Mutating an antibody Fv against Mycoplasmopsis cytidine deaminase

Target, cytidine deaminase from Mycoplasmopsis: MNKIKKLQELLPKAYCPWSKFQVAAIAVDDQGREFYGVNCENAAFPSGLCAERSAFFGSVAYGGKVGHFKELYVMASVDKPTSPCAGCRQVITEFMPDDAIVTLYGQKGDQKVVFTVKELVPMPIRAEQIK

Starting Fv, numbered sequentially along each chain: VH: DVQLQESGPSLVKPSQTLSLTCSVTGDSVSLYYWSWIRKFPGNRLEYMGYVDSDGDTYYNPSLKSRISITRDTSKNQYYLDLNSVTTEDTATYYCANLSLGYWGQGTLVTVSA VL: DIVLTQSPATLSVTPGNSVSLSCRASQSIYEYLHWYQQKSHESPRLLIKFADTLMSGIPSRFSGSGSGTDFTLSINSVETEDFGMYFCQQALNLPTTFGGGTKLEIK

Co-folded model of the target and the binder:
Amino acid sequence: MNKIKKLQELLPKAYCPWSKFQVAAIAVDDQGREFYGVNCENAAFPSGLCAERSAFFGSVAYGGKVGHFKELYVMASVDKPTSPCAGCRQVITEFMPDDAIVTLYGQKGDQKVVFTVKELVPMPIRAEQIK
Amino acid sequence: DVQLQESGPSLVKPSQTLSLTCSVTGDSVSLYYWSWIRKFPGNRLEYMGYVDSDGDTYYNPSLKSRISITRDTSKNQYYLDLNSVTTEDTATYYCANLSLGYWGQGTLVTVSA
Amino acid sequence: DIVLTQSPATLSVTPGNSVSLSCRASQSIYEYLHWYQQKSHESPRLLIKFADTLMSGIPSRFSGSGSGTDFTLSINSVETEDFGMYFCQQALNLPTTFGGGTKLEIK
Repeated sequence: MNKIKKLQELLPKAYCPWSKFQVAAIAVDDQGREFYGVNCENAAFPSGLCAERSAFFGSVAYGGKVGHFKELYVMASVDKPTSPCAGCRQVITEFMPDDAIVTLYGQKGDQKVVFTVKELVPMPIRAEQIK
Repeated sequence: DVQLQESGPSLVKPSQTLSLTCSVTGDSVSLYYWSWIRKFPGNRLEYMGYVDSDGDTYYNPSLKSRISITRDTSKNQYYLDLNSVTTEDTATYYCANLSLGYWGQGTLVTVSA
Repeated sequence: DIVLTQSPATLSVTPGNSVSLSCRASQSIYEYLHWYQQKSHESPRLLIKFADTLMSGIPSRFSGSGSGTDFTLSINSVETEDFGMYFCQQALNLPTTFGGGTKLEIK
């Protein structure tokens, strides 16, 4: 499926009555299965959830395998590509290996920035460090 | 280690189709973005297009009516077809994965009668 | 298309001296600029991504700076292996575009 068109279709499904800032995400595992997310705001703002975490966390109940995601696609409702926030970056390192790819689109699809997970999060906290 | 290698004819006649193959080892063409870039005499680099993990393509608008990029995941190869070539298409052609920094060694294609 | 203008076209330097290469974009590309080295008969080699992030295996004498429209590649204490062509690439707008290059040659 064309990722740009799918992201544009998902954007208006975001629940963002306060900011009106829509974000959509597609997480793709190593078997090509796609898991979708949109941002969901909350009246208590810290209880909201970003599109990236919506896609990743929800995927587990539907067979998504942590550490096996090879691609993440993110689009926000602005023309410039929007990068994941710091909290979402740590989640990305849990679900995706270092050489996996994150693609950020502007809403028109004419701007595209591509990162490896290692480039987005060069020094994440790892389970080994927690003992 | 990931290696990309271009193969195909070094000489093509005007009005014919230039066809090149990129053979990839050490990674899968079913993932990421796989591109074609060319370098003209005089060192000008031109991005031609990519095929993505879905098999969907992007083409430089300057080439859109003439270019086709395809892949064969069973052979781990992807391909460039450039139709209706002229002498202005003489260049060194590279296959590349720009996001991960992989480039083939390049192949010079000369278009002349 | 975003035009990248590199200057100077040719830079002659004695090994051991330091140099700076310029790349200017026709509109803001934020930090989404990459630098490549290409030696004779070789493919391009990615040196720096995102204006200032040095790729693994690239000597620390290379560095990048800038944002928006003005970018600089710096080579501290040029070595004989550094001679060749240097290209910048904007990685924001489709299609991605390249600068015309700077040739670094021995003085």

All structures and outcomes here were computed, and none was tested experimentally.

The first mutant combined heavy-chain L100R with light-chain Y30D and L94I. Leu100 had only grazed target Thr116, Tyr30 lay against target Lys80, and Leu94 rested on target Lys112 with a backbone hydrogen bond to Asp110. With these mutations applied, the predicted interaction strengthened, and all three were kept. Arg100 reached target Ile101 and formed a salt bridge with Asp99, while Asp30 formed another with target Lys80. Ile94 retained the old contacts and also packed against target Asp110. The new charge pairs plausibly helped, though the credit could not be divided.

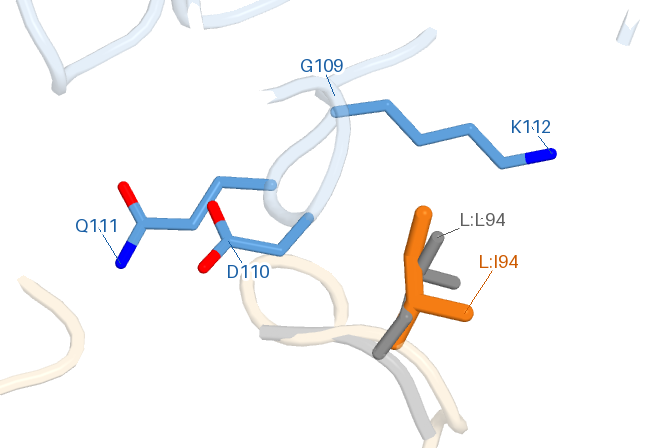
Light-chain L94I beside target Asp110 and Lys112, with the old side chain gray, the new one orange and target residues blue. Here and below, any dashes link polar atoms that lie close in one sampled model; a bond that most other predictions lack is treated as absent in the text.

Heavy-chain Y32R and D56L came next, with light-chain D30M. Tyr32 had touched target Ile101, Asp56 hydrogen-bonded to the backbone of target Asn2, and Asp30 paired with target Lys80. The set likely disfavored complex formation by a wide margin and was dropped. The mutant could not be placed reliably, so its contacts were unknown. Removing two acids and putting a charge near a hydrophobic target residue were both possible causes.

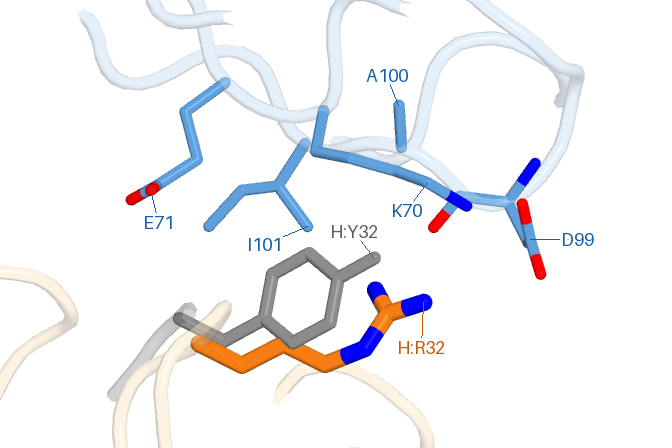
Heavy-chain Y32R, overlaid on the earlier design's pose, near target Lys70, Glu71 and Ile101.

Heavy-chain Y32F was paired with light-chain N93M, replacing the tyrosine on target Ile101 and an asparagine hydrogen-bonded to target Gln111. Predicted binding went up, and this became the best design so far. Phe32 stayed on target Ile101, added contacts with Lys70 and Glu71, and made a backbone hydrogen bond to Glu71. Met93 packed against target Gln111, while light-chain Leu92 lost touch with it. Shedding the hydroxyl may have let the ring settle more closely, but neither mutation was tested alone.

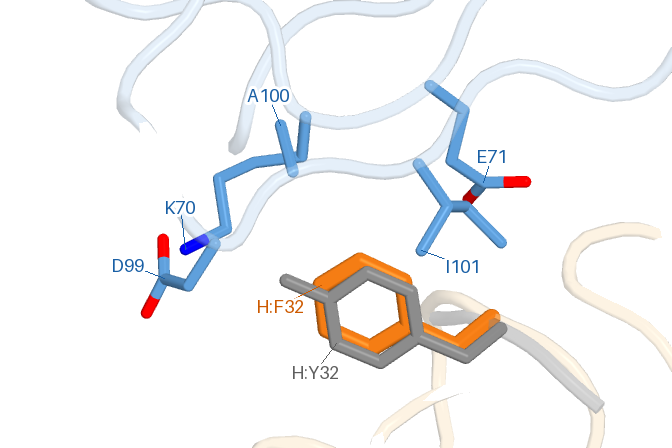
Heavy-chain Y32F among target Lys70, Glu71 and Ile101.

Light-chain A91P changed an alanine that only brushed target Lys112 and Val113. Once it was applied, the modelled interaction weakened, so alanine stayed. Pro91 added no real contact, heavy-chain Tyr33 came off target Lys112, and light-chain Phe50 came off target Glu119. Proline restricts the backbone, and it may have shifted the loop enough to disturb its neighbors.

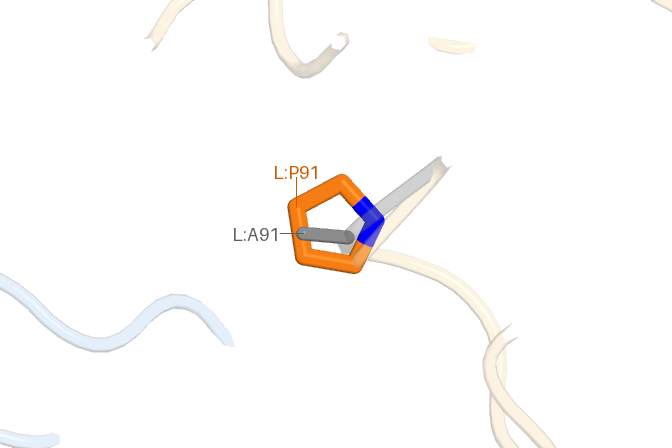
Light-chain A91P, with no target residue close enough to be drawn.

Another mutant carried heavy-chain L31F and D56G with light-chain Y32E. The old residues touched target Lys70, Asn2 and Val113, respectively. The combination likely disfavored the complex and was set aside. Phe31 spread across target Asp30, Gly32, Lys70 and Glu71, and Glu32 still met target Val113, but Gly56 made no lasting contact. Heavy-chain Tyr33 also lost target Ile101, Thr103 and Lys112. The larger footprint at one position apparently did not cover the losses elsewhere.

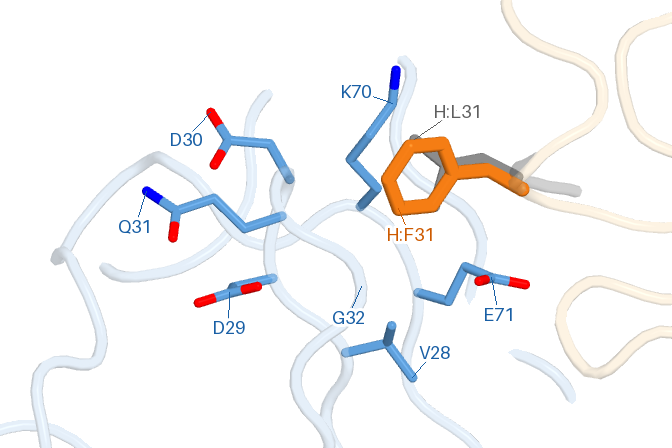
Heavy-chain L31F near target Asp30, Gly32, Lys70 and Glu71.

Light-chain D30E and I94H altered the partner of target Lys80 and the isoleucine lying on target Asp110 and Lys112. Predicted binding fell sharply, and neither was retained. Glu30 preserved the salt bridge, whereas His94 lost the backbone hydrogen bond and hardly reached either target residue. Heavy-chain Tyr50 picked up target Lys112, but other heavy-chain contacts with Lys70, Asp99 and Lys112 disappeared. A poorly fitting histidine ring seemed the likelier cause.

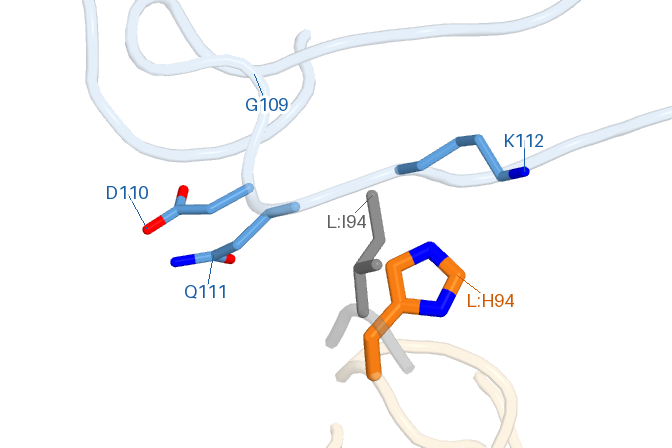
Light-chain I94H beside target Asp110 and Lys112.

Heavy-chain L31P was tried with light-chain L92F and I94V. Leu31 sat on target Lys70, Leu92 touched target Pro81 and bonded backbone to backbone with Lys112, and Ile94 lay on target Asp110 and Lys112. With all three applied, the computed interaction weakened greatly, and the mutant was discarded. The new residues kept those contacts, and Phe92 added target Gln111 and Val113. However, heavy-chain Phe32 lost target Lys70 and its hydrogen bond to Glu71, and heavy-chain Asp54 approached the like charge of Glu71. The proline may have distorted the first heavy-chain loop.

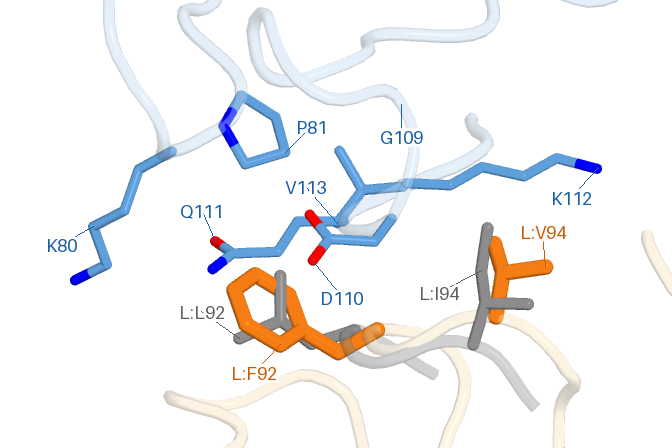
Light-chain L92F and I94V near target Pro81, Asp110, Gln111, Lys112 and Val113.

Heavy-chain Y33E replaced a tyrosine that packed against target Ile101 and Lys112 and hydrogen-bonded to Thr103 and Tyr105. The mutation likely favored complex formation and joined the best design so far. Glu33 traded those contacts for a salt bridge with target Lys112. Heavy-chain Leu31, Asp56 and Ser99 also gained contacts with target Asp30, Met1 and Ile101, respectively, although links to Tyr73 and Val114 were lost. Pairing the lysine's charge, perhaps with some resettling of the heavy chain, appeared to be worth more than the ring.

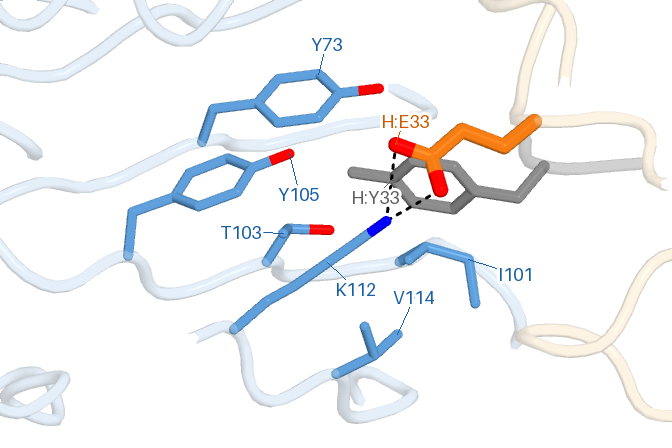
Heavy-chain Y33E near target Ile101, Thr103, Tyr105 and Lys112.

Heavy-chain L31Y, F32L and D56S followed. Leu31 touched target Asp30 and Lys70, Phe32 covered target Lys70, Glu71 and Ile101, and Asp56 held target Met1 and Asn2. Predicted binding stayed about level, and the mutations were not adopted. Tyr31 kept only target Lys70, Leu32 retained target Glu71 and Ile101, and Ser56 scarcely reached the target. Unless the effects offset one another, neither the ring at heavy-chain 32 nor the hold on the target's N-terminus was essential.

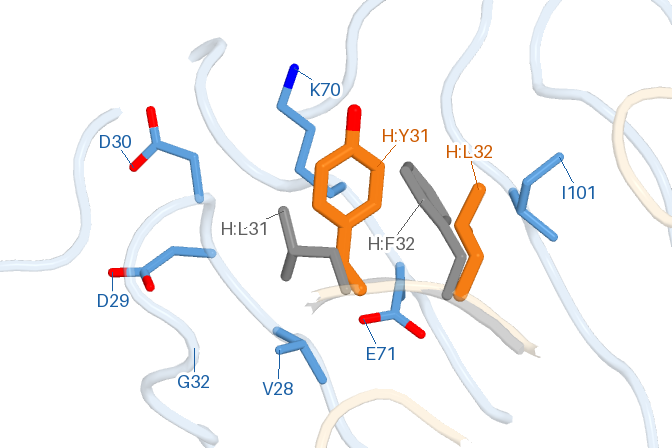
Heavy-chain L31Y and F32L near target Asp30, Lys70, Glu71 and Ile101.

Heavy-chain E33D was combined with light-chain Y32L and F50K. Glu33 paired with target Lys112, Tyr32 rested on target Val113, and Phe50 lay against target Phe115 and Glu119. Under these changes the predicted interaction weakened, and they were dropped. Leu32 kept its contact, and Lys50 stayed on target Phe115 while gaining a salt bridge to Glu119 and a hydrogen bond to the Val114 backbone. Asp33 lost its salt bridge, probably because it was one carbon too short, though losing two aromatic rings could also have mattered.

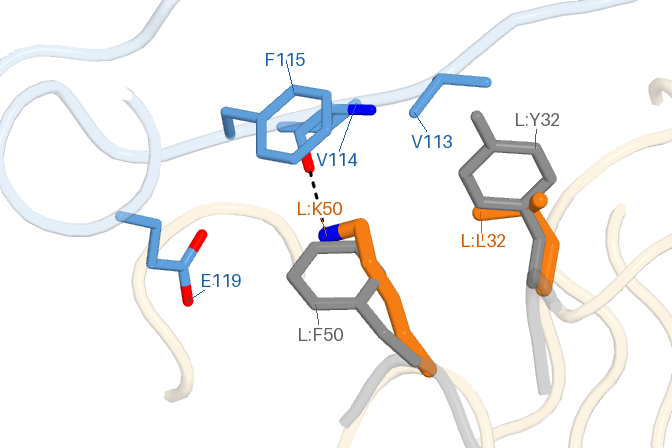
Light-chain F50K and Y32L near target Val113, Val114, Phe115 and Glu119.

Light-chain L92E changed the leucine that now touched target Pro81 and Gln111 and shared a backbone hydrogen bond with Lys112. It likely disfavored the complex, so leucine remained. Glu92 kept the hydrogen bond, reached target Val113 and formed a salt bridge with Lys80, but left Pro81 and Gln111. Since light-chain Asp30 already paired with that lysine, a second acid probably offered less than the lost packing.

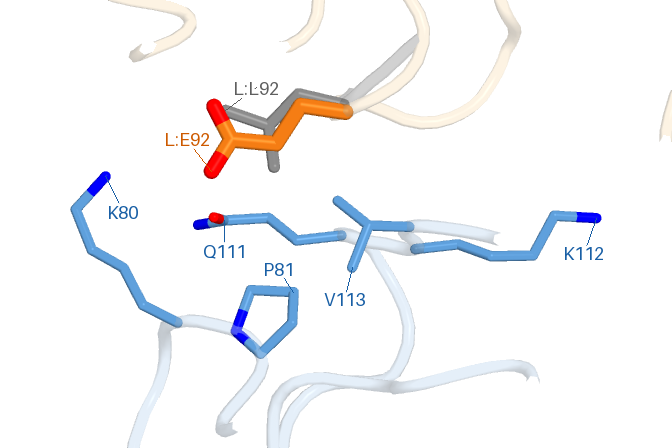
Light-chain L92E near target Lys80, Pro81, Gln111 and Val113.

Light-chain Y32F removed the hydroxyl from the tyrosine on target Val113. Computed binding was essentially unchanged, and tyrosine was retained. Phe32 made the same contact, suggesting that the hydroxyl contributed little.

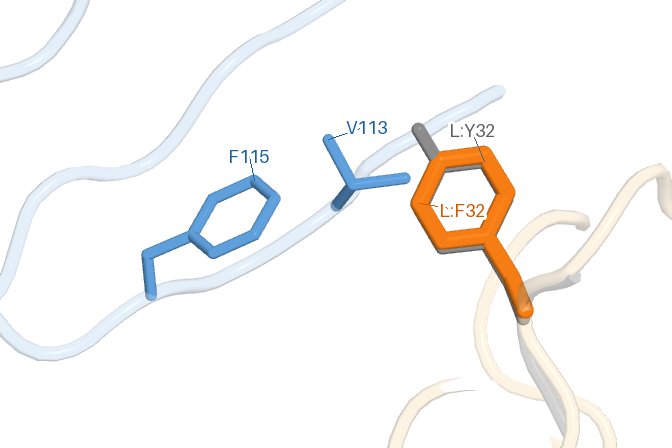
Light-chain Y32F beside target Val113 and Phe115.

Heavy-chain S99T came with light-chain M93Q and I94L. Ser99 touched target Ile101, Met93 target Gln111, and Ile94 target Asp110 and Lys112. With these applied, the modelled interaction weakened, and the best design so far stood. Gln93 hydrogen-bonded to target Asp110 and Gln111, Leu94 preserved the old contacts, and Thr99 met target Val114 instead of Ile101. Heavy-chain Phe32 and Arg100 lost hydrogen bonds to target Glu71 and Asp99, so a looser heavy chain may have outweighed the new polar contacts.

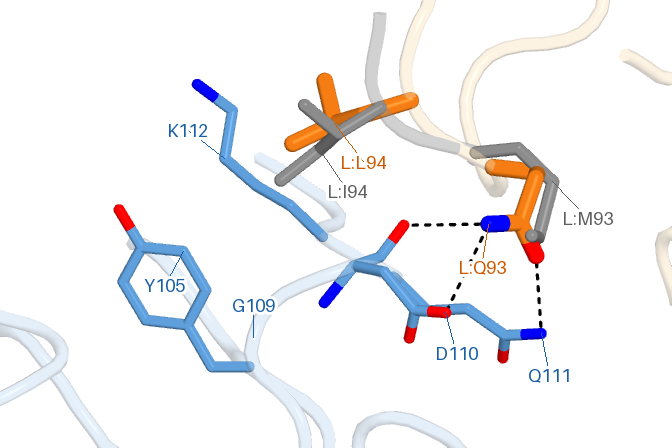
Light-chain I94L and M93Q near target Asp110, Gln111 and Lys112.

Heavy-chain L31Y was also tried with light-chain F50L and I94M. Leu31 lay on target Asp30 and Lys70, Phe50 on target Phe115 and Glu119, and Ile94 on target Asp110 and Lys112. This set likely disfavored complex formation and was not kept. Tyr31 added a hydrogen bond to the backbone of target Asp30, and Met94 held the old contacts, but Leu50 lost target Glu119. The missing ring was a reasonable suspect, though it was not isolated.

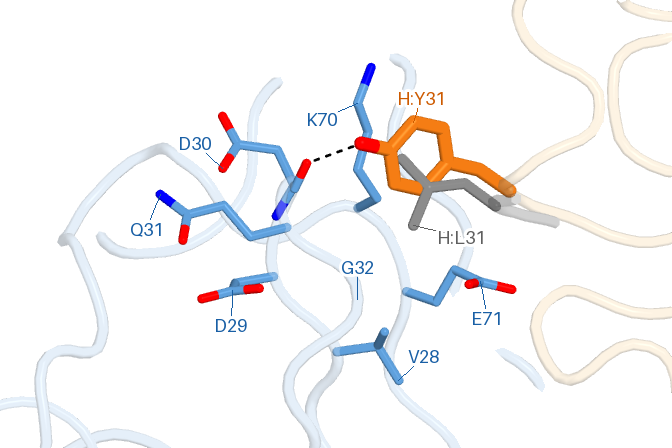
Heavy-chain L31Y near target Asp30 and Lys70.

Heavy-chain S99D and light-chain M93G replaced the serine on target Ile101 and the methionine on target Gln111. Predicted binding went down, and both were rejected. Asp99 moved onto target Val114, and Gly93 only grazed target Asp110. An acid among hydrophobic residues and the loss of the methionine's packing could each have been costly.

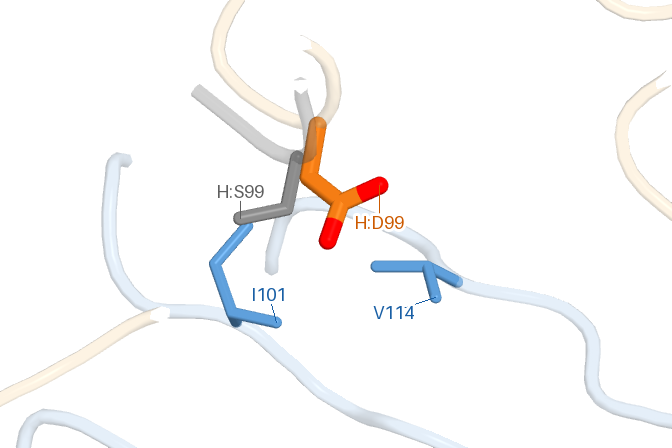
Heavy-chain S99D near target Ile101 and Val114.

The best design overall carried heavy-chain Y32F, Y33E and L100R and light-chain Y30D, N93M and L94I. It was predicted to bind far better than the start, with a confidently modelled interface.

Final sequence: VH: DVQLQESGPSLVKPSQTLSLTCSVTGDSVSLFEWSWIRKFPGNRLEYMGYVDSDGDTYYNPSLKSRISITRDTSKNQYYLDLNSVTTEDTATYYCANLSRGYWGQGTLVTVSA VL: DIVLTQSPATLSVTPGNSVSLSCRASQSIDEYLHWYQQKSHESPRLLIKFADTLMSGIPSRFSGSGSGTDFTLSINSVETEDFGMYFCQQALMIPTTFGGGTKLEIK

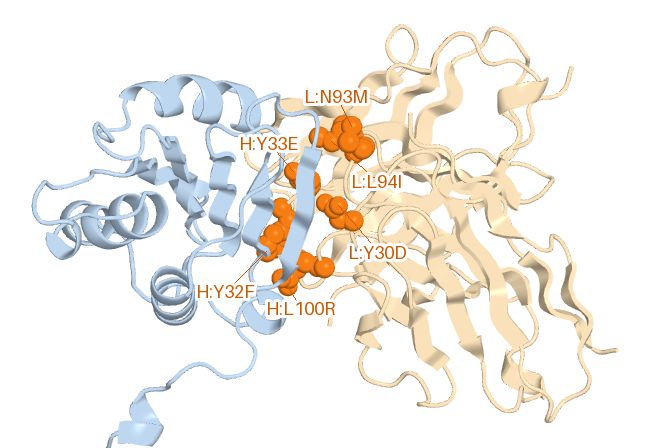
The whole final complex, with the target pale blue, the binder pale orange and side chains that differ from the start as orange spheres.

The predictions favored well-placed charge pairs. The clearest was glutamate at heavy-chain 33, long enough to reach target Lys112. Alongside it were arginine at heavy-chain 100 for target Asp99, an acid at light-chain 30 for target Lys80, and two inherited pairings: heavy-chain Asp52 and Asp54 with target Lys3, and light-chain Lys49 with target Glu119.

Between these, the predictions favored hydrophobic packing: phenylalanine, or perhaps leucine, at heavy-chain 32 on target Ile101, either tyrosine or phenylalanine at light-chain 32 on target Val113, and phenylalanine at light-chain 50 on target Phe115. Light-chain Leu92, Met93 and Ile94 suited target Pro81 and the stretch from Asp110 to Lys112, with backbone hydrogen bonds from positions 92 and 94.

The mutations to avoid on their own evidence were proline at light-chain 91 and glutamate at light-chain 92. Proline at heavy-chain 31, arginine at heavy-chain 32, residues larger than serine at heavy-chain 99 and histidine at light-chain 94 also looked unfavorable, though they were seen only in combinations. An added salt bridge or hydrogen bond did not guarantee better predicted binding when existing contacts were lost with it.